# Reading a minibinder's interface with a DUF718 domain protein

The starting design is an 85-residue helical minibinder that rests its third and fourth helices against the target, a DUF718 domain protein from Dikarya.

Target sequence: MSQAVHRFAQIVKLKPQHLAEYKDVHARVWPDVLAQIKQCNIKDYSIFYDDKSHVLFASFKYVGSDYKADMALMAENPRVREWWRMTDAWQESVVPGAVSSEAGEPSWWKPVEEVFYMP

Starting binder sequence: GRRELVRGMIRLAREFMARNGVSGERAERIMRELEKAGENDDEPKAYRIMMTSLADDPELSRKFLEELQRLRAEAAAADAAEAQQ

Here is the predicted structure of the unmutated complex.
């Protein structure tokens, strides 16, 4: 039985003075965080950085059946929340009113529109 | 292994803050949080505390990261040497 693959893209700003810390922690992402991402049916997860705009651009595929439920499980994981407290300190949200990843709404990462896709 | 690495991180943090003038209540709070991470050999928590507690001083934070990277490299080399016995 086939299941639709949903594609997501999101942006946030990186405080450029913390690029070294950001790269270091992503070279050795905590195993419990990786496991939770996998458990939440996220695949092909990439984060790109532009050093002129200071934009972090994330994209990923969601291959599960209930995105809202999976993201709620992600947000309950204490290791993920610890990860977010760390990475939030190096980032600046572009979403009006956003205060943290842990707050959930408004979202810390801004969702962006897909305008082209070719499989 | 991990116990030795977290203990090393705690020693590094104490010495680093002393060398760089981080003292008083701020240093005491940082050390209390690191000691709590050390009680559970919680390297991820120790890393977070180290990398975020001095974020308001980016130059100092970067220096701290460089020393931590050296410590981790030394621990990894020591682990590799033990595996070769």
């Amino acid at each position: 039985m086939s299941q639709a693959v949903h594609r997501f893209a999101q942006i946030v700003k990186l405080k450029p003075q913390h690029l070294a810390e950001y790269k270091d922690v992503h070279a050795r992402v905590w195993p419990d965080v990786l496991a939770q991402i996998k458990q939440c049916n996220i695949k092909d997860y990439s984060i790109f950085y532009d050093d002129k705009s200071h934009v972090l651009f994330a994209s990923f595929k969601y291959v599960g059946s209930d995105y809202k439920a999976d993201m709620a499980l992600m947000a309950e994981n204490p290791r993920v929340r610890e990860w977010w407290r760390m990475t939030d300190a190096w980032q600046e949200s572009v979403v009006p009113g956003a205060v943290s990843s842990e707050a959930g709404e408004p979202s810390w990462w801004k969702p962006v529109e897909e305008v082209f896709y070719m499989p | 292994g991990r116990r030795e690495l977290v203990r090393g991180m705690i020693r590094l943090a104490r010495e680093f803050m002393a060398r760089n003038g981080v003292s008083g209540e701020r240093a005491e709070r940082i050390m209390r949080e690191l000691e709590k991470a050390g009680e559970n050999d919680d390297e991820p928590k120790a890393y977070r505390i180290m990398m975020t507690s001095l974020a308001d001083d980016p130059e100092l934070s970067r220096k701290f990261l460089e020393e931590l990277q050296r410590l981790r490299a030394e621990a990894a080399a020591a682990d590799a040497a033990e595996a070769q016995q």

The binder's third helix lies across the target's Trp30, Met86 and Trp90, with salt bridges at one end to Arg28, Arg79 and Glu82. Its fourth helix follows the target from Gln17 to Arg28, meeting the acidic Glu21 and Asp24.

All structures and binding changes here are computed, not measured. Each mutant carries swaps in the binder and is compared with the template, the best design so far.

## Met51 to Phe

What does this swap mean for binding?

Prediction: Greatly enhanced binding. Met51, in the third helix, touches the target's Trp90, and Phe keeps that contact while also reaching Glu21. A broad, rigid ring probably covers this surface better than a flexible chain. The mutant becomes the template.

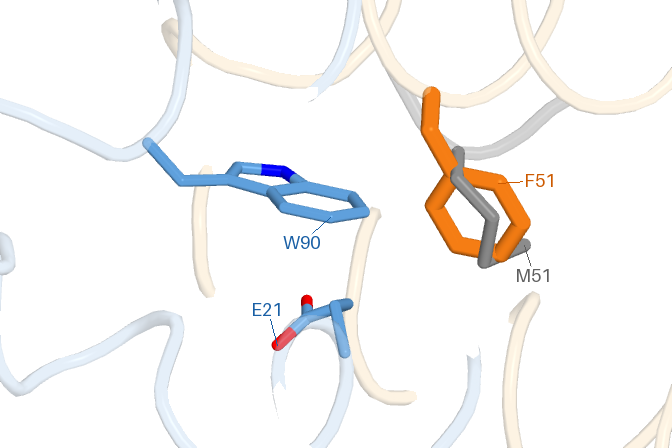
Met51 to Phe beside Glu21 and Trp90, with the old side chain gray, the new one orange and target residues blue. Throughout, dashed lines are the polar contacts of just the one model drawn; a bond that most other predictions lack is treated as absent in the text.

## Thr52 to Ile

Is this swap likely to harm binding?

Prediction: Yes, severely. Thr52 rests against the target's Met86, but the mutant has no reliable placement. Ile would seem to suit a methionine neighbour, so that contact does not explain the loss.

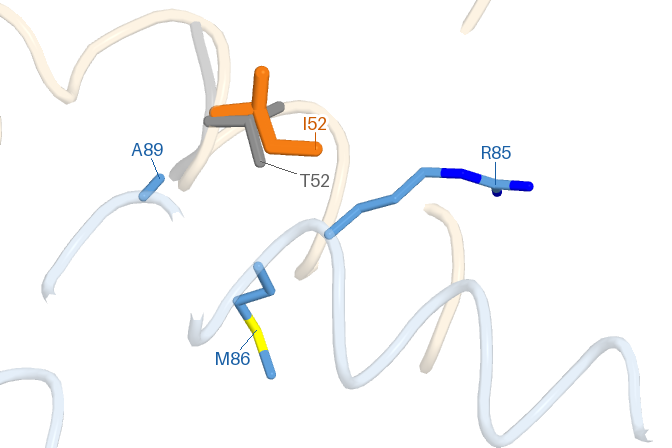
Thr52 to Ile, overlaid on the template's pose near Arg85, Met86 and Ala89.

## Glu28 to Arg, Arg48 to Phe and Phe51 to Met

Do these swaps make the binder stick better?

Prediction: No, binding weakens. Phe48 gives up arginine's salt bridge to the target's Glu82 and lies against Trp30, Glu82 and Arg85. Met51 keeps Trp90 but trades Glu21 for Met86, while binder position 28 makes no lasting contact. Undoing the helpful Phe51 may account for the decline.

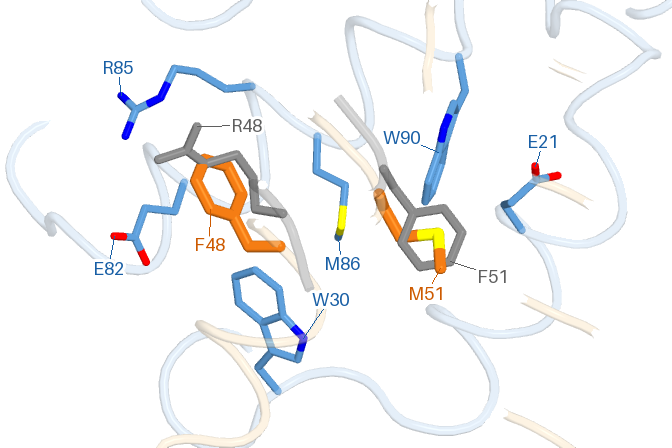
Arg48 to Phe and Phe51 to Met among Glu21, Trp30, Glu82, Arg85, Met86 and Trp90.

## Arg48 to Leu, Pro58 to Leu and Leu65 to Tyr

How does binding respond to this combination?

Prediction: It falls sharply, leaving no dependable pose. Arg48's salt bridge is removed, and two fourth-helix contacts are altered: Pro58 against the target's Gln17 and His18, and Leu65 against Ala20, Glu21 and Asp24. No single swap can be blamed.

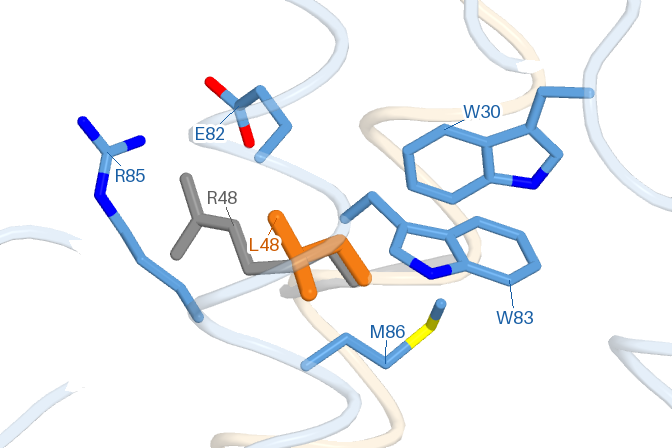
Arg48 to Leu, overlaid on the template's pose near Trp30, Glu82, Arg85 and Met86.

## Tyr47 to Arg and Arg72 to Glu

Is this pair likely to be harmful?

Prediction: Yes, very, and the binder's position becomes uncertain. Tyr47 hydrogen-bonds to the target's Asp24 and covers Val25 and Met86, while Arg72 forms a salt bridge with Asp24. The mutant may suffer from losing the ring, from putting an acid near Asp24, or both.

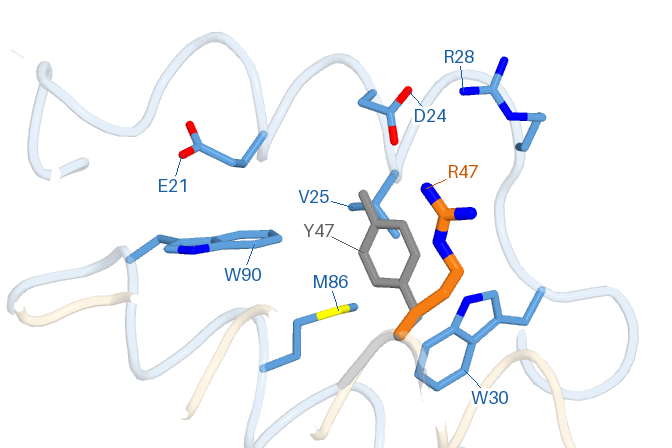
Tyr47 to Arg, overlaid on the template's pose near Asp24, Val25 and Met86.

## Pro44 to Lys and Pro58 to Gly

Does the binder hold on better with these swaps?

Prediction: No, far worse, with no convincing complex. Pro44 sits against the target's Trp30 and Arg79, where Lys could meet charge repulsion. Gly58 removes the ring touching Gln17 and His18 and may loosen the fourth helix.

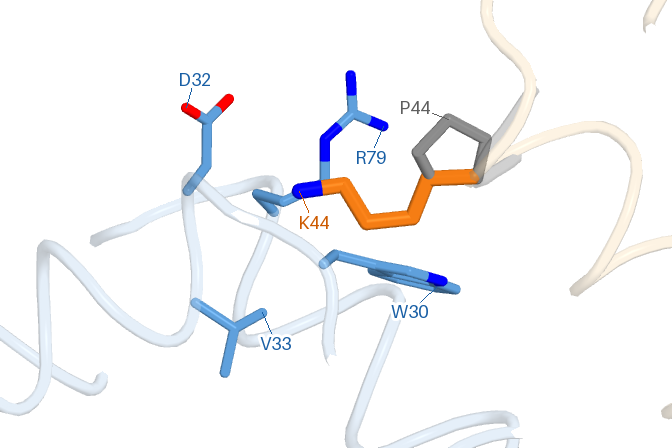
Pro44 to Lys, overlaid on the template's pose near Trp30 and Arg79.

## Gly8 to Ala and Thr52 to Arg

What is the consequence for binding?

Prediction: Much reduced binding, without a trustworthy pose. Gly8, in the first helix, has no steady hold on the target. Arg52 replaces a small contact on Met86 with a long cation near the target's Arg85, a plausible but unisolated cause.

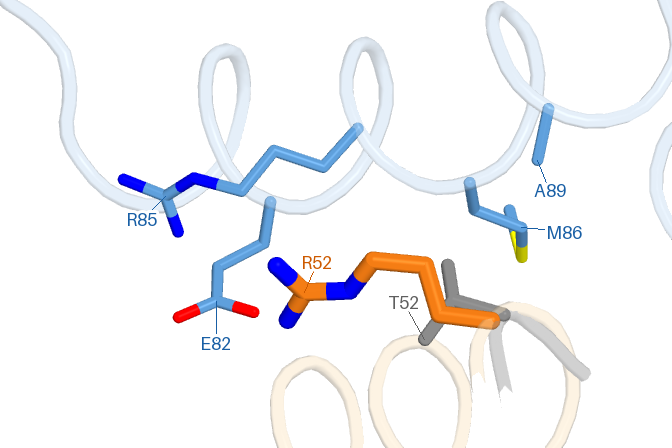
Thr52 to Arg, overlaid on the template's pose near Glu82, Arg85, Met86 and Ala89.

## Lys45 to Glu, Arg48 to Gln and Thr52 to Pro

Are these swaps likely to hurt?

Prediction: Yes, badly, and no clear docking emerges. Lys45 and Arg48 both meet the target's Glu82, so this patch of the binder turns from positive to negative beside an acid. Pro52 could also distort the third helix over Met86.

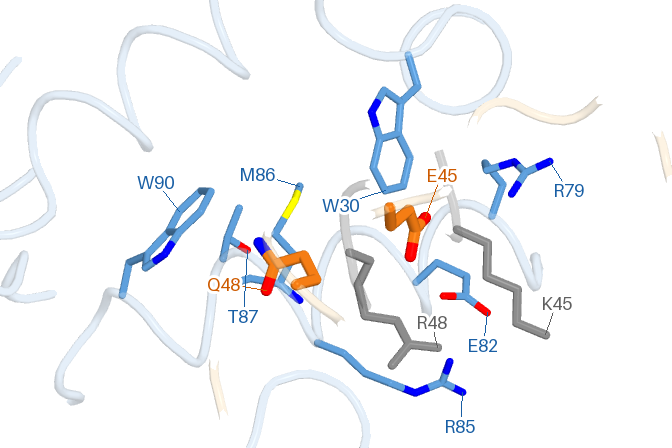
Arg48 to Gln and Lys45 to Glu, overlaid on the template's pose near Arg79, Glu82 and Met86.

## Pro44 to Leu

Does this swap tighten binding?

Prediction: No, binding is far weaker and the pose unreliable. Leu adds no charge, so repulsion cannot explain both this result and the Lys44 mutant. Proline's compact fit against the target's Trp30 and Arg79, or its rigidity early in the helix, probably matters.

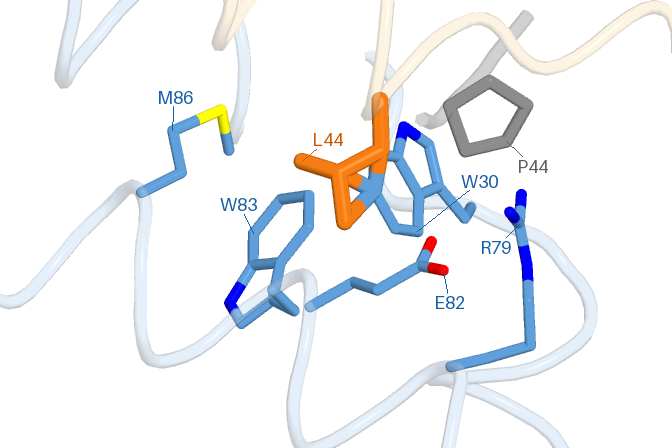
Pro44 to Leu near Trp30, Arg79, Glu82, Trp83 and Met86.

## Glu35 to Arg and Arg48 to Ala

How does this pair affect binding?

Prediction: Enhanced binding. Ala48 touches the target's Trp30 and Met86, shedding both the Glu82 salt bridge and an unfavorable approach to Arg85. The binder's Ala55 gains Ala89, and Thr52 eases away from Met86. A small residue at 48 may let the helix settle, though Arg35, off the interface in the second helix, could contribute. Both swaps enter the template.

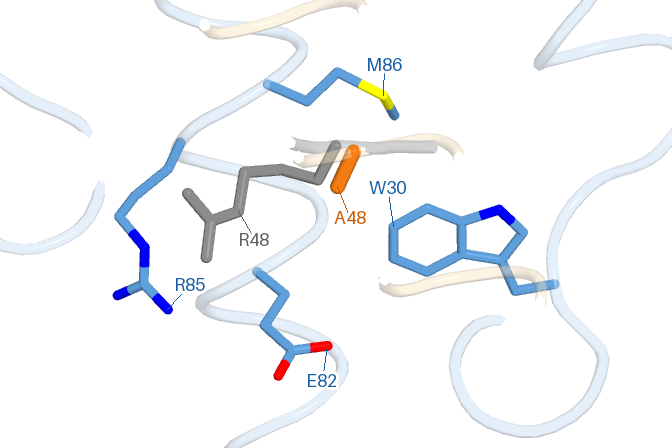
Arg48 to Ala beside Trp30, Glu82, Arg85 and Met86.

## Ala55 to Ser and Leu65 to Ile

Is binding likely to suffer from these swaps?

Prediction: Yes, greatly, with no well-defined pose. Ala55 touches the target's Ala89 and hydrogen-bonds through its backbone to His18. Ser adds polarity there, while Ile65 branches closer to the backbone than Leu and may fit poorly against Ala20, Glu21 and Asp24.

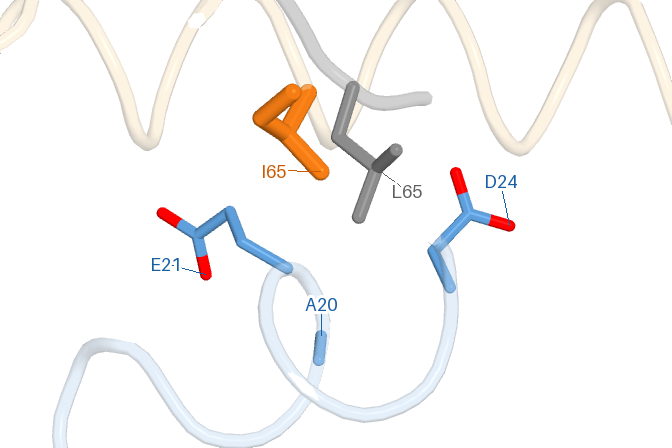
Leu65 to Ile near Ala20, Glu21 and Asp24.

## Gly1 to Ser, Thr52 to Ile and Phe64 to Tyr

Does this combination improve the binder's grip?

Prediction: Yes, binding improves. Thr52 only grazes the target's Arg85 and Met86, whereas Ile52 packs against both, although Ala55 loses Ala89. Ile52 did poorly alongside Arg48, so Ala48 may have made room for it. Ser1 and Tyr64 make no steady target contact but cannot be ruled out as contributors. All three join the template.

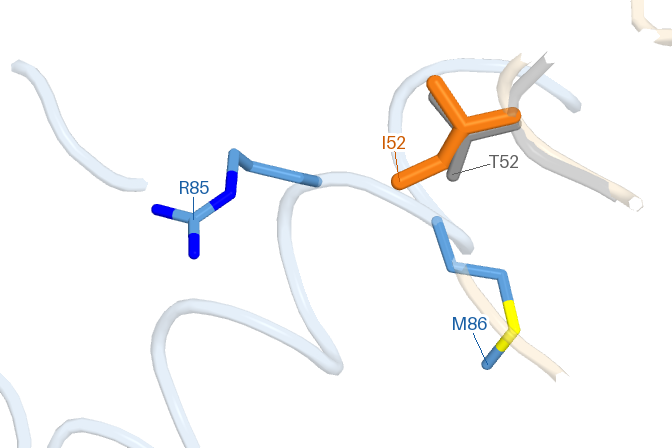
Thr52 to Ile beside Arg85 and Met86.

## Arg62 to Leu

What happens to binding with this swap?

Prediction: It drops steeply, and the placement is uncertain. Arg62, in the fourth helix, touches only the target's Ala20, which hardly explains so large a loss. Its charge may complement the acidic surface nearby.

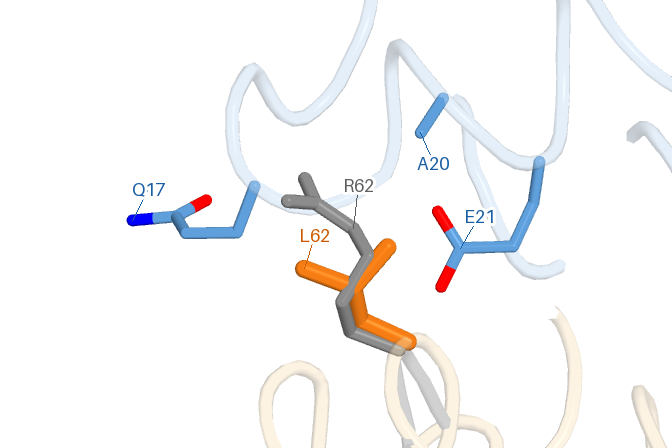
Arg62 to Leu, overlaid on the template's pose near Gln17, Ala20 and Glu21.

## Leu65 to Ala

Is this swap likely to be damaging?

Prediction: Yes, highly, leaving no credible pose. Leu65 spans the target's Ala20, Glu21 and Asp24, and a lone methyl group probably cannot fill that space.

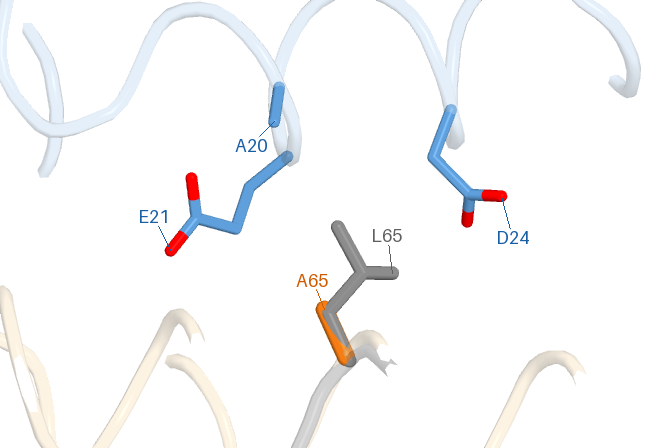
Leu65 to Ala, overlaid on the template's pose near Ala20, Glu21 and Asp24.

## Lys45 to Arg

Does this swap make the binder stick better?

Prediction: No, binding stays roughly where it was. Arg keeps the salt bridge that Lys45 now makes with the target's Glu82, but also approaches the positive Arg79, perhaps offsetting any benefit. The template keeps Lys.

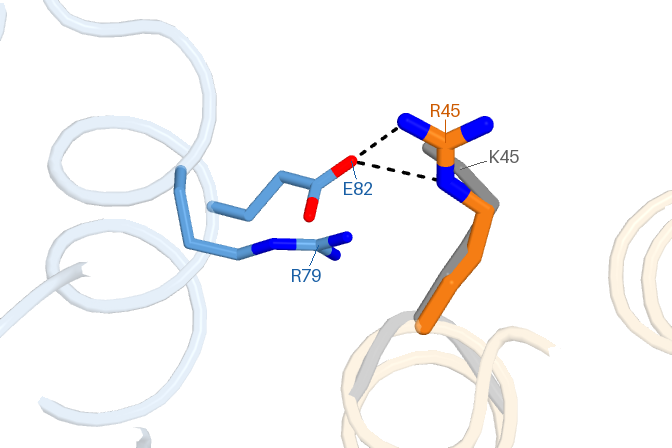
Lys45 to Arg beside Arg79 and Glu82.

## Lys45 to Pro and Leu65 to Phe

What do these swaps do to binding?

Prediction: They reduce it greatly. Pro45 exchanges the salt bridge with the target's Glu82 for contact with Trp30, while Phe65 keeps leucine's partners. The binder's Pro44 shifts from Arg79 to Glu82, and Tyr47 leaves Asp24 and Val25 to hydrogen-bond with Trp30. Phe51 gains Met86, but this apparently does not compensate.

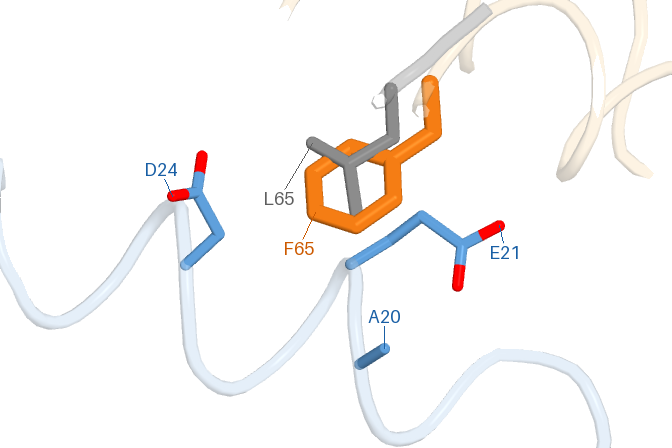
Leu65 to Phe beside Ala20, Glu21 and Asp24.

## The resulting design and what the target wants

The best design carries Ser1, Arg35, Ala48, Phe51, Ile52 and Tyr64. It is predicted to bind far better than the start, with a confidently modelled interface.

Final binder sequence: SRRELVRGMIRLAREFMARNGVSGERAERIMRELRKAGENDDEPKAYAIMFISLADDPELSRKYLEELQRLRAEAAAADAAEAQQ

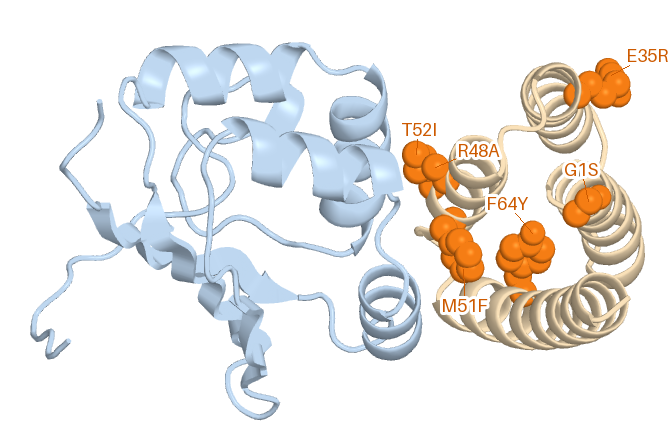
The final complex, with the target pale blue, the binder pale orange and side chains that differ from the start as orange spheres.

The predictions favor a closely fitted, largely nonpolar third helix: Pro44 against the target's Trp30 and Arg79, Tyr47 over Val25 and Met86, and an aromatic Phe51 against Trp90. They also favor a small Ala48 together with Ile52 over Met86, though Ile52 helps only in a changed background and neither gain is isolated. On the fourth helix they favor Leu65 and Arg62, since every mutant altering either fares much worse.

Polar contacts surround this core in the model. The binder's Asp42 pairs with Arg79, and Lys or Arg at 45 with Glu82. The Ala55 backbone bonds to His18, Ser61 to Glu21, and Tyr47, Gln69 and Arg72 all engage Asp24.

The predictions argue against replacing Pro44 or resizing Leu65. Less certainly, because the swaps come in groups, they discourage replacing Pro58, adding prolines within the third helix, or placing acids opposite the target's Asp24 and Glu82.